# Nanobody mutations against a DUF2188 protein

The target is a DUF2188 domain-containing protein from Hyphomicrobiales: MPIYRLEPVDRDSPHWQRSWHRDVCLVGAASEAEARELAAAVFDQVVRHQGREPLVAPWSNKDLVTCTEADSVPDHMAEGMVALPDGLGGWQLRGQGVDSTEIDS

The starting nanobody, numbered sequentially along its chain: QVQLQESGGGLVQAGGSLRLSCAASGRTFIINYMGWFRKAPGKEREFVAAINRFFGTIYYADSVKGRFAFSRDNAKNTVYLQMNSLKPEDTAVYYCVAVPGYVPQVADPEFYEYWGQGTQVTVSS

Co-folded model of the target and the binder:
Amino acid sequence: MPIYRLEPVDRDSPHWQRSWHRDVCLVGAASEAEARELAAAVFDQVVRHQGREPLVAPWSNKDLVTCTEADSVPDHMAEGMVALPDGLGGWQLRGQGVDSTEIDS
Amino acid sequence: QVQLQESGGGLVQAGGSLRLSCAASGRTFIINYMGWFRKAPGKEREFVAAINRFFGTIYYADSVKGRFAFSRDNAKNTVYLQMNSLKPEDTAVYYCVAVPGYVPQVADPEFYEYWGQGTQVTVSS
């Protein structure tokens, strides 16, 4: 099962306002297309159109995000999961196979 | 394309309990948020509860906090709403909702792309 590395390019583009994450991630998916769809599902903000031209979703845009098969992956990375940098040189895993905890908002 | 099917509604006396279920089918792997809204006659759609699947954060409306419990079974792509200590003002059609993407305001129904057909909950006094 492939793991993809998705890496933003041109992080100063205004289109990154549409995403809460603009750094590298890993995605477990069957194809590049599915990897981009999952990254978009996690990171791209849902928008309401209000008569303005919308910003594009960056994670599906090949000019804004490169997608390659990852060489090295964290333990327990699986299909349907994403991994984000933890700020310490490692990865935080999210998605299927990671049980939720109930958190009061 | 995602389809949502609610079940578990019905008639219950005040103080009683019900459990709602919502099963998702189709391209479910892209769903980030799943949750519940309700609509009573003459009122706007009201947020009840939601989960961000990828971070596991669960959100509740203040009116149901402490009485309703949201849970899920990821293997079945199903979410549940356990409704305890029911009051007549909980009477409404309850809708399961879902969307891919990050929702900036979880209580705003206009951010949710997918809606079930709804299940009626009636709480008698």

Every structure and change in binding described here is a computational prediction, and none has been measured.

## CDR2 and the target's helical face

The first variant is Y59->S, at a CDR2 tyrosine with no stable target contact. Computed binding goes up, and this becomes the current lead. The serine makes no stable contact either, so the interface offers no direct explanation.

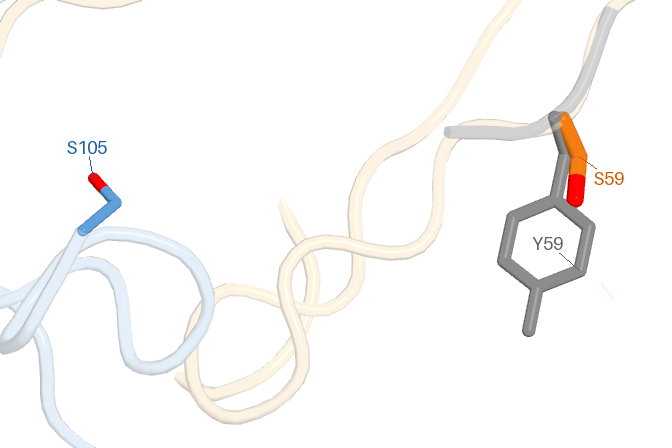
Y59->S near target S105, with the old side chain gray, the new one orange and target residues blue. These views use one predicted model apiece and draw its polar contacts as dashes; a bond that most other predictions lack is treated as absent in the text.

Next, T28->Y and N32->M change CDR1, where T28 grazes target Q96 and N32 hydrogen-bonds to the backbone of target A41. The pair underperforms badly in silico, yielding no reliable bound structure. Methionine cannot replace the asparagine's hydrogen bond, though the bulky tyrosine could also be responsible.

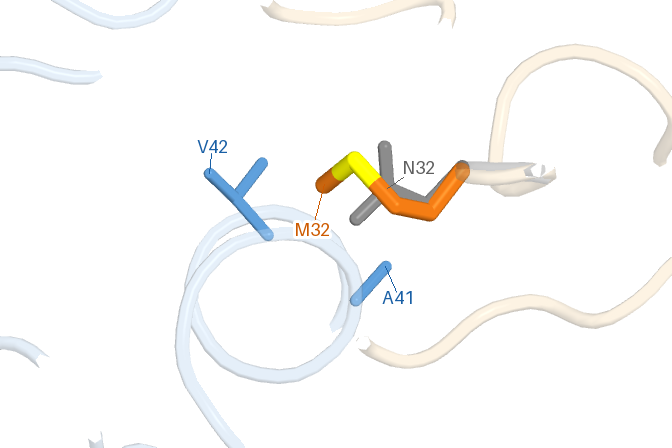
N32->M overlaid on the lead's pose, beside target A41 and V42.

F54->Q comes with D108->W. In CDR2, F54 rests against target L38, V42, G95 and Q96, while D108 in CDR3 forms a salt bridge with target R48. Computed binding drops steeply, and the model cannot place the nanobody with confidence. Putting a polar amide on a largely hydrophobic patch is a plausible cause, but the tryptophan's share is unknown.

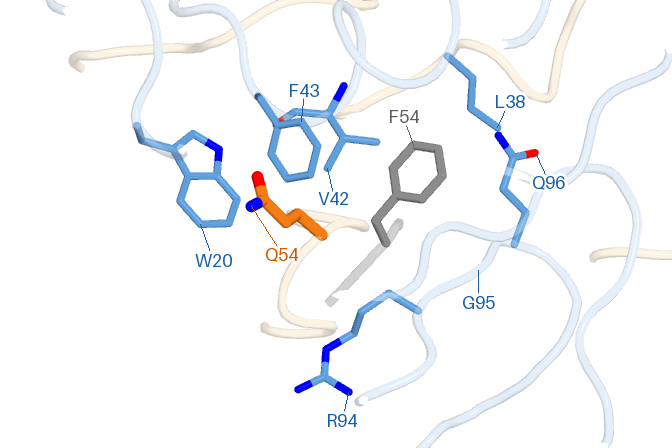
F54->Q overlaid on the lead's pose, with target residues including L38, V42, G95 and Q96.

## Around the target's 41–48 stretch

F111->E replaces a CDR3 ring that lies across target V46, V47 and R48. This is expected to hurt severely, and no convincing complex emerges. Glutamate might seem a natural partner for the arginine, but covering the two valines probably matters more, and a carboxylate is costly to bury.

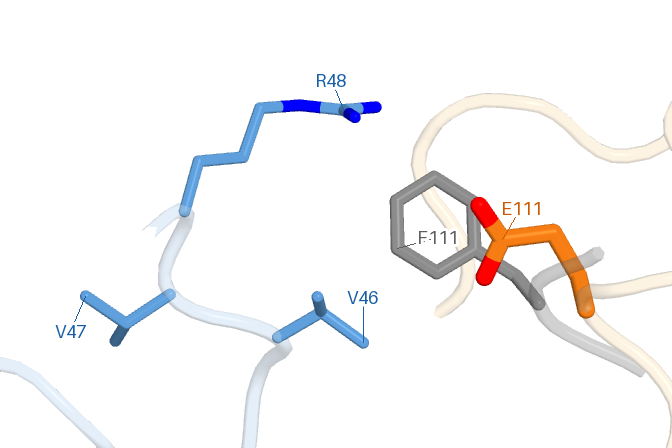
F111->E beside target V46, V47 and R48.

F54->I and G101->P alter both the ring on target L38 and V42 and a CDR3 glycine whose backbone hydrogen-bonds to that of target A41. The variant underperforms by a wide margin in silico, with its placement uncertain. Proline lacks an amide hydrogen and restricts the backbone, while isoleucine lacks phenylalanine's flat face. Either could disrupt the fit.

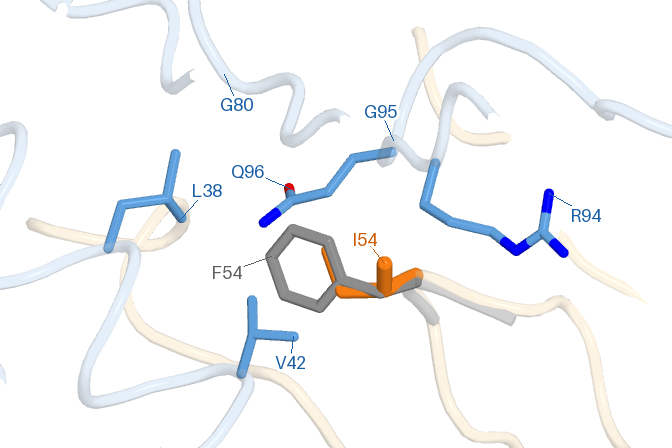
F54->I overlaid on the lead's pose, with target residues including L38, V42 and G95.

V103->S changes a CDR3 residue that only brushes target V46. Computed binding falls sharply, leaving no dependable binding mode. So light a contact hardly explains this. The valine may help shape the loop next to the nanobody's Y102, which makes backbone hydrogen bonds with target D44 and V46.

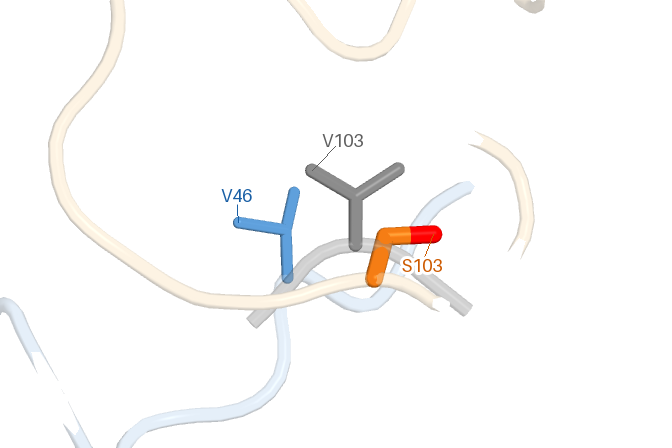
V103->S beside target V46.

## The sites at target E37 and Q45

R27->F removes the CDR1 arginine that forms a salt bridge with target E37. It is expected to hurt greatly, and the model settles on no clear arrangement. A phenyl ring offers glutamate neither a positive charge nor a conventional hydrogen bond, which suggests that this pairing helps anchor CDR1.

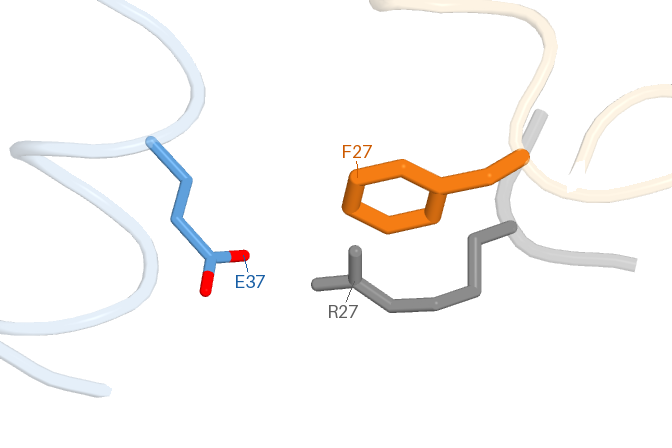
R27->F beside target E37.

P104->T and D108->Y both fall in CDR3. P104 lightly touches target Q45 and V46, and D108 pairs with target R48. Together they outperform the current lead in silico, and both carry forward. T104 now sits against Q45, while Y108 has no stable contact. The closer fit at Q45 or a less constrained backbone may help, though neither mutation is tested alone. The salt bridge at 108 appears dispensable in this setting.

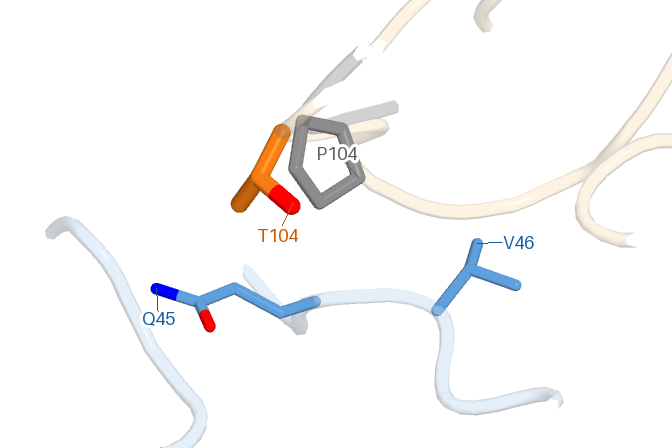
P104->T beside target Q45 and V46.

R27->S and T104->V change the partners of target E37 and Q45, respectively. Computed binding goes down. S27 has no lasting contact, whereas V104 still meets Q45. Nearby, target Q96 trades its contact with the nanobody's N74 for one with F54. The missing salt bridge is the likelier cause, consistent with R27->F, although losing the threonine's hydroxyl may contribute.

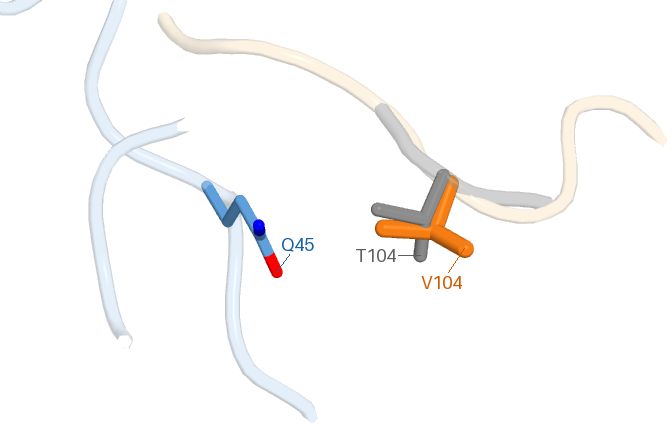
T104->V beside target Q45.

## The fringes of CDR3 and CDR1

Q105->E and P109->E put acidic side chains at two CDR3 positions that have no stable target contact. The pair is expected to help, and joins the current lead. Neither glutamate engages the target steadily. Instead, the nanobody's Y108 gains a hydrogen bond to target R48, its F29 settles against target E37, and its E110 stops packing on R48. The benefit may be indirect, through a change in how CDR3 sits.

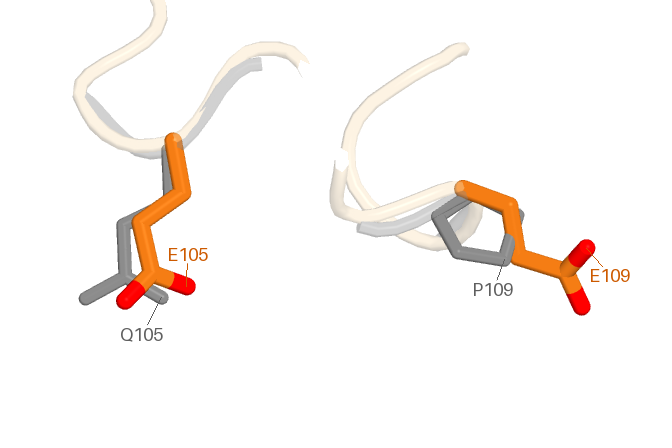
Q105->E and P109->E, with no target residue close enough to draw.

With I30->D, the mutated CDR1 residue is one that skims target E37 and A41. This variant underperforms in silico. Aspartate keeps both faint contacts, and the neighboring F29 picks up target L38. Placing a negative charge beside E37 probably introduces repulsion.

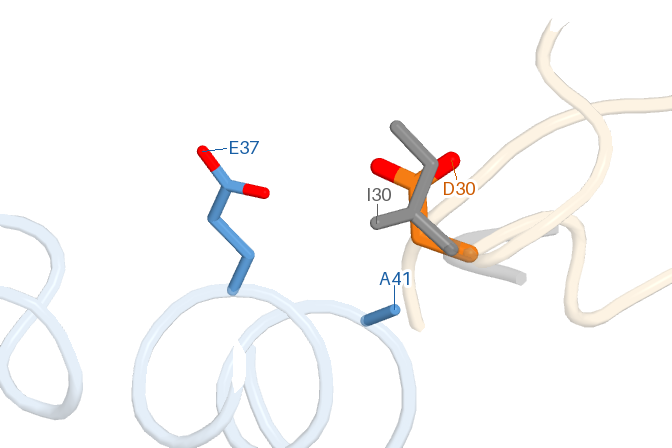
I30->D beside target E37 and A41.

## Target side chains from E34 to V46

R27->Y and F54->W replace the salt-bridge partner of target E37 and the ring on target L38, V42 and G95. Computed binding goes down a long way. Y27 hydrogen-bonds to E37, and W54 keeps the old contacts while adding target R94 and Q96. The nanobody's F29 moves from E37 to L38, and its R53 packs against Q96. A neutral hydrogen bond may be a poor substitute for the charge pair, or tryptophan may crowd the site. Extra contacts do not guarantee a better prediction.

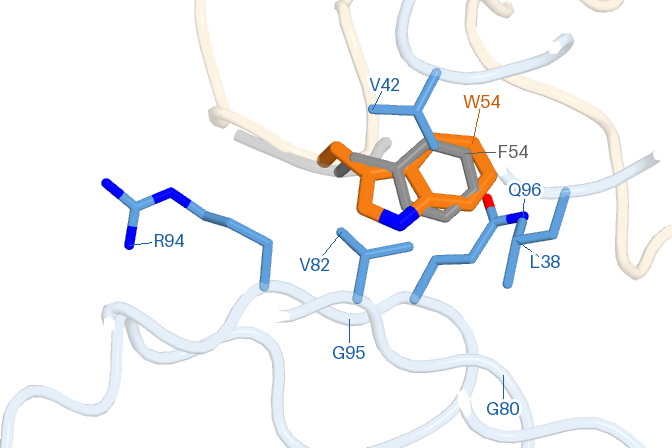
F54->W among target residues including L38, V42, R94, G95 and Q96.

V99->T swaps a methyl for a hydroxyl on a CDR3 residue at the edge of target V46. The change is expected to hurt. T99 loses that contact, and the nanobody's N32 no longer packs against target A41. Since the two side chains are similar in shape, this position seems to prefer a nonpolar one.

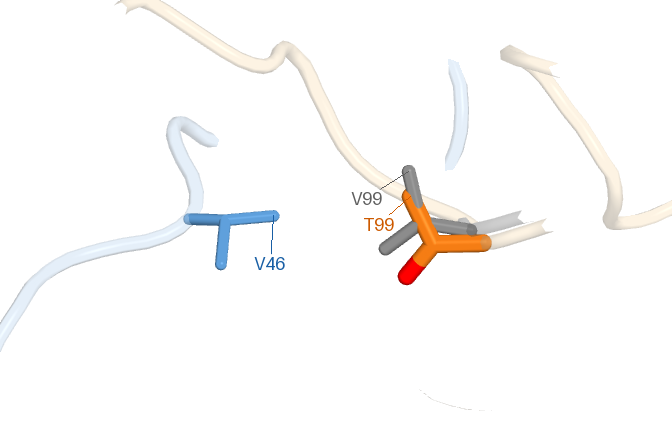
V99->T beside target V46.

T28->S and I58->K involve a CDR1 residue now without a stable contact and a CDR2 residue that grazes target E102. Computed binding stays about level, and the current lead is kept. S28 remains unengaged, K58 lies against target D104, and the nanobody's F29 loses target E37. Lysine suits this acidic tail in principle, but an exposed contact may be worth little.

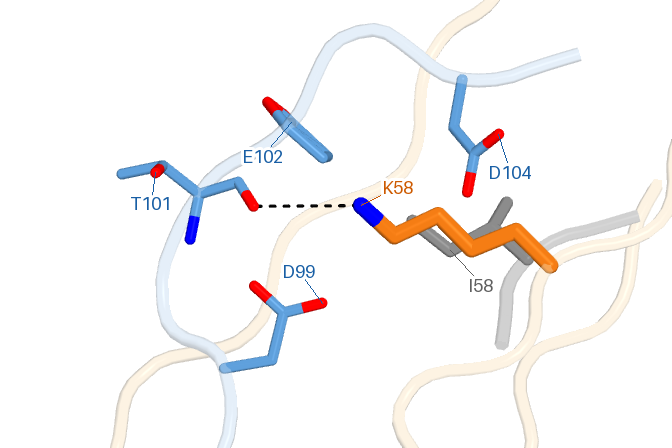
I58->K near target D99, T101, E102 and D104.

R27->F is tried again, this time with F111->L, so both the salt bridge to target E37 and the ring over target V46, V47 and R48 are altered. The pair underperforms in silico. F27 only brushes target E34 and E37, while L111 keeps all three contacts. The nanobody's F29 shifts from E37 to target L38 and G80, and at R48 its E110 regains contact as Y108 loses its hydrogen bond. Leucine appears able to cover the valines, so the lost arginine is the stronger suspect.

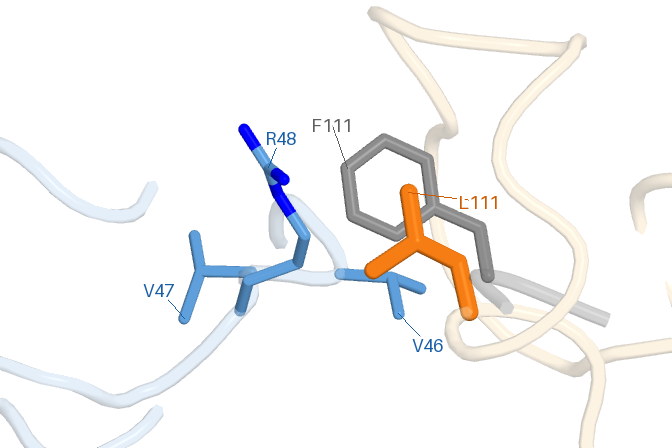
F111->L beside target V46, V47 and R48.

F29->H changes the CDR1 ring resting on target E34 and E37. It is expected to make little difference and is not adopted. Histidine lightly touches those two residues plus target L38 and Q96. The nanobody's F54 gains a backbone hydrogen bond with target G95, while Y108 loses its bond to target R48. These small shifts may offset one another.

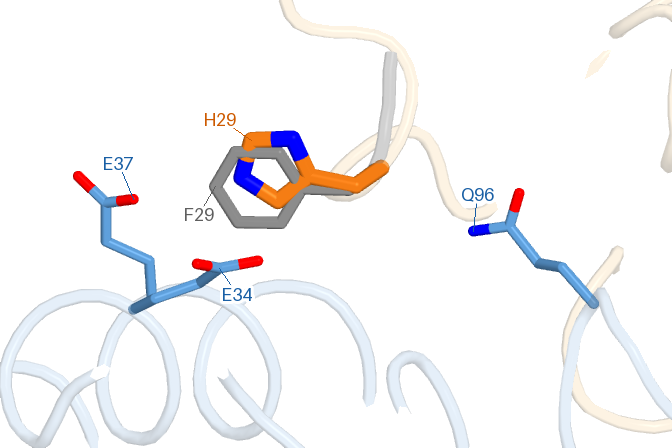
F29->H near target E34, E37 and Q96.

## CDR3 and the outer edges of the interface

T104->P and Y108->D restore two starting residues. In the current lead, T104 meets target Q45, and Y108 both packs against and hydrogen-bonds to target R48. Computed binding declines. D108 recovers its salt bridge, but P104 merely grazes target Q45 and V46, and the nanobody's F29 loses target E37. This agrees with the earlier preference for threonine and tyrosine, still without separating their effects.

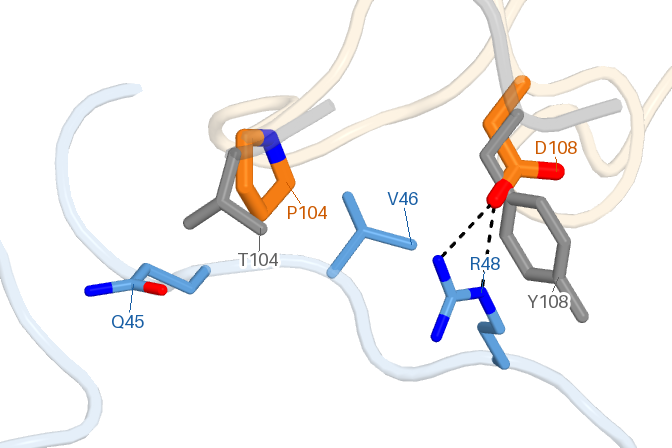
T104->P and Y108->D beside target Q45, V46 and R48.

G56->I adds a branched side chain in CDR2, where the glycine is just within reach of target E102. It underperforms in silico. I56 makes only glancing contact with target V98 and D99. The loop may need a backbone conformation that glycine adopts more easily.

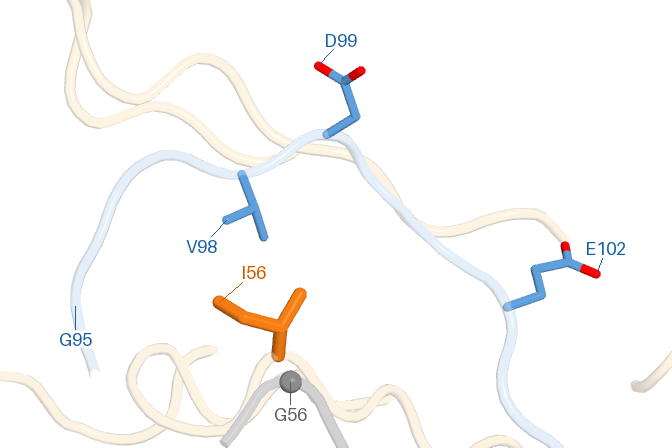
G56->I near target G95, V98, D99 and E102.

I31->P and S59->Y change positions in CDR1 and CDR2, neither of which holds a steady target contact. They are expected to hurt substantially, and no trustworthy complex is predicted. Tyrosine undoes the first variant's gain, but the starting design accommodates it. Proline may therefore add a larger problem by distorting CDR1 next to N32.

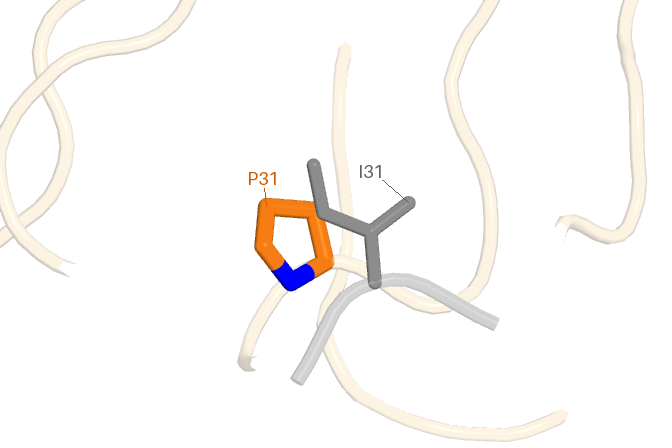
I31->P, with no target residue close enough to draw.

## The whole interface

The best design is the lead established by Q105->E and P109->E, which also carries Y59->S, P104->T and D108->Y. It far outperforms the starting nanobody in silico, with moderate confidence in its predicted interface.

Its sequence is: QVQLQESGGGLVQAGGSLRLSCAASGRTFIINYMGWFRKAPGKEREFVAAINRFFGTISYADSVKGRFAFSRDNAKNTVYLQMNSLKPEDTAVYYCVAVPGYVTEVAYEEFYEYWGQGTQVTVSS

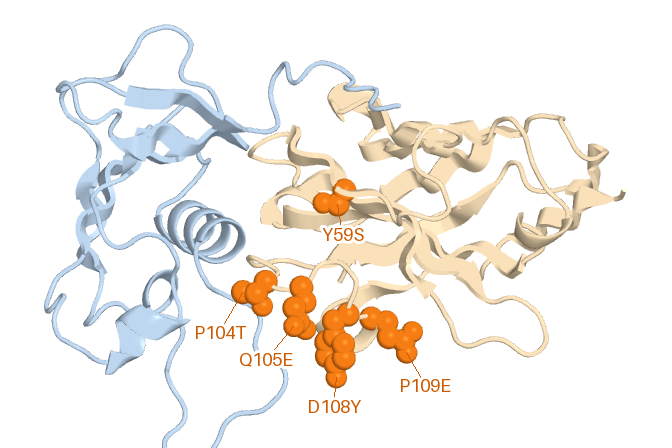
The final complex, with the target pale blue, the nanobody pale orange and side chains that differ from the start as orange spheres.

The predictions favor a positive charge at nanobody position 27, opposite target E37, and a large hydrophobic side chain at 111, over target V46, V47 and R48. They also favor keeping F54 on target L38, V42 and G95, although it is only ever mutated alongside another residue. The nanobody's N32 and G101 hydrogen-bond to the backbone of target A41. Its Y102 pairs with the backbone of target D44 and V46, and its F55 covers target W20, L84 and R94, but neither is tested by mutation.

Around that core, the modelled preference is for valines at nanobody positions 99 and 103, glycine at 56 and serine at 59. T104 and Y108 are favored as a pair, facing target Q45 and R48, as are the glutamates at 105 and 109. The predictions argue against acidic residues at 30 or 111, polar replacements for the two valines and, less certainly, prolines at 31 or 101.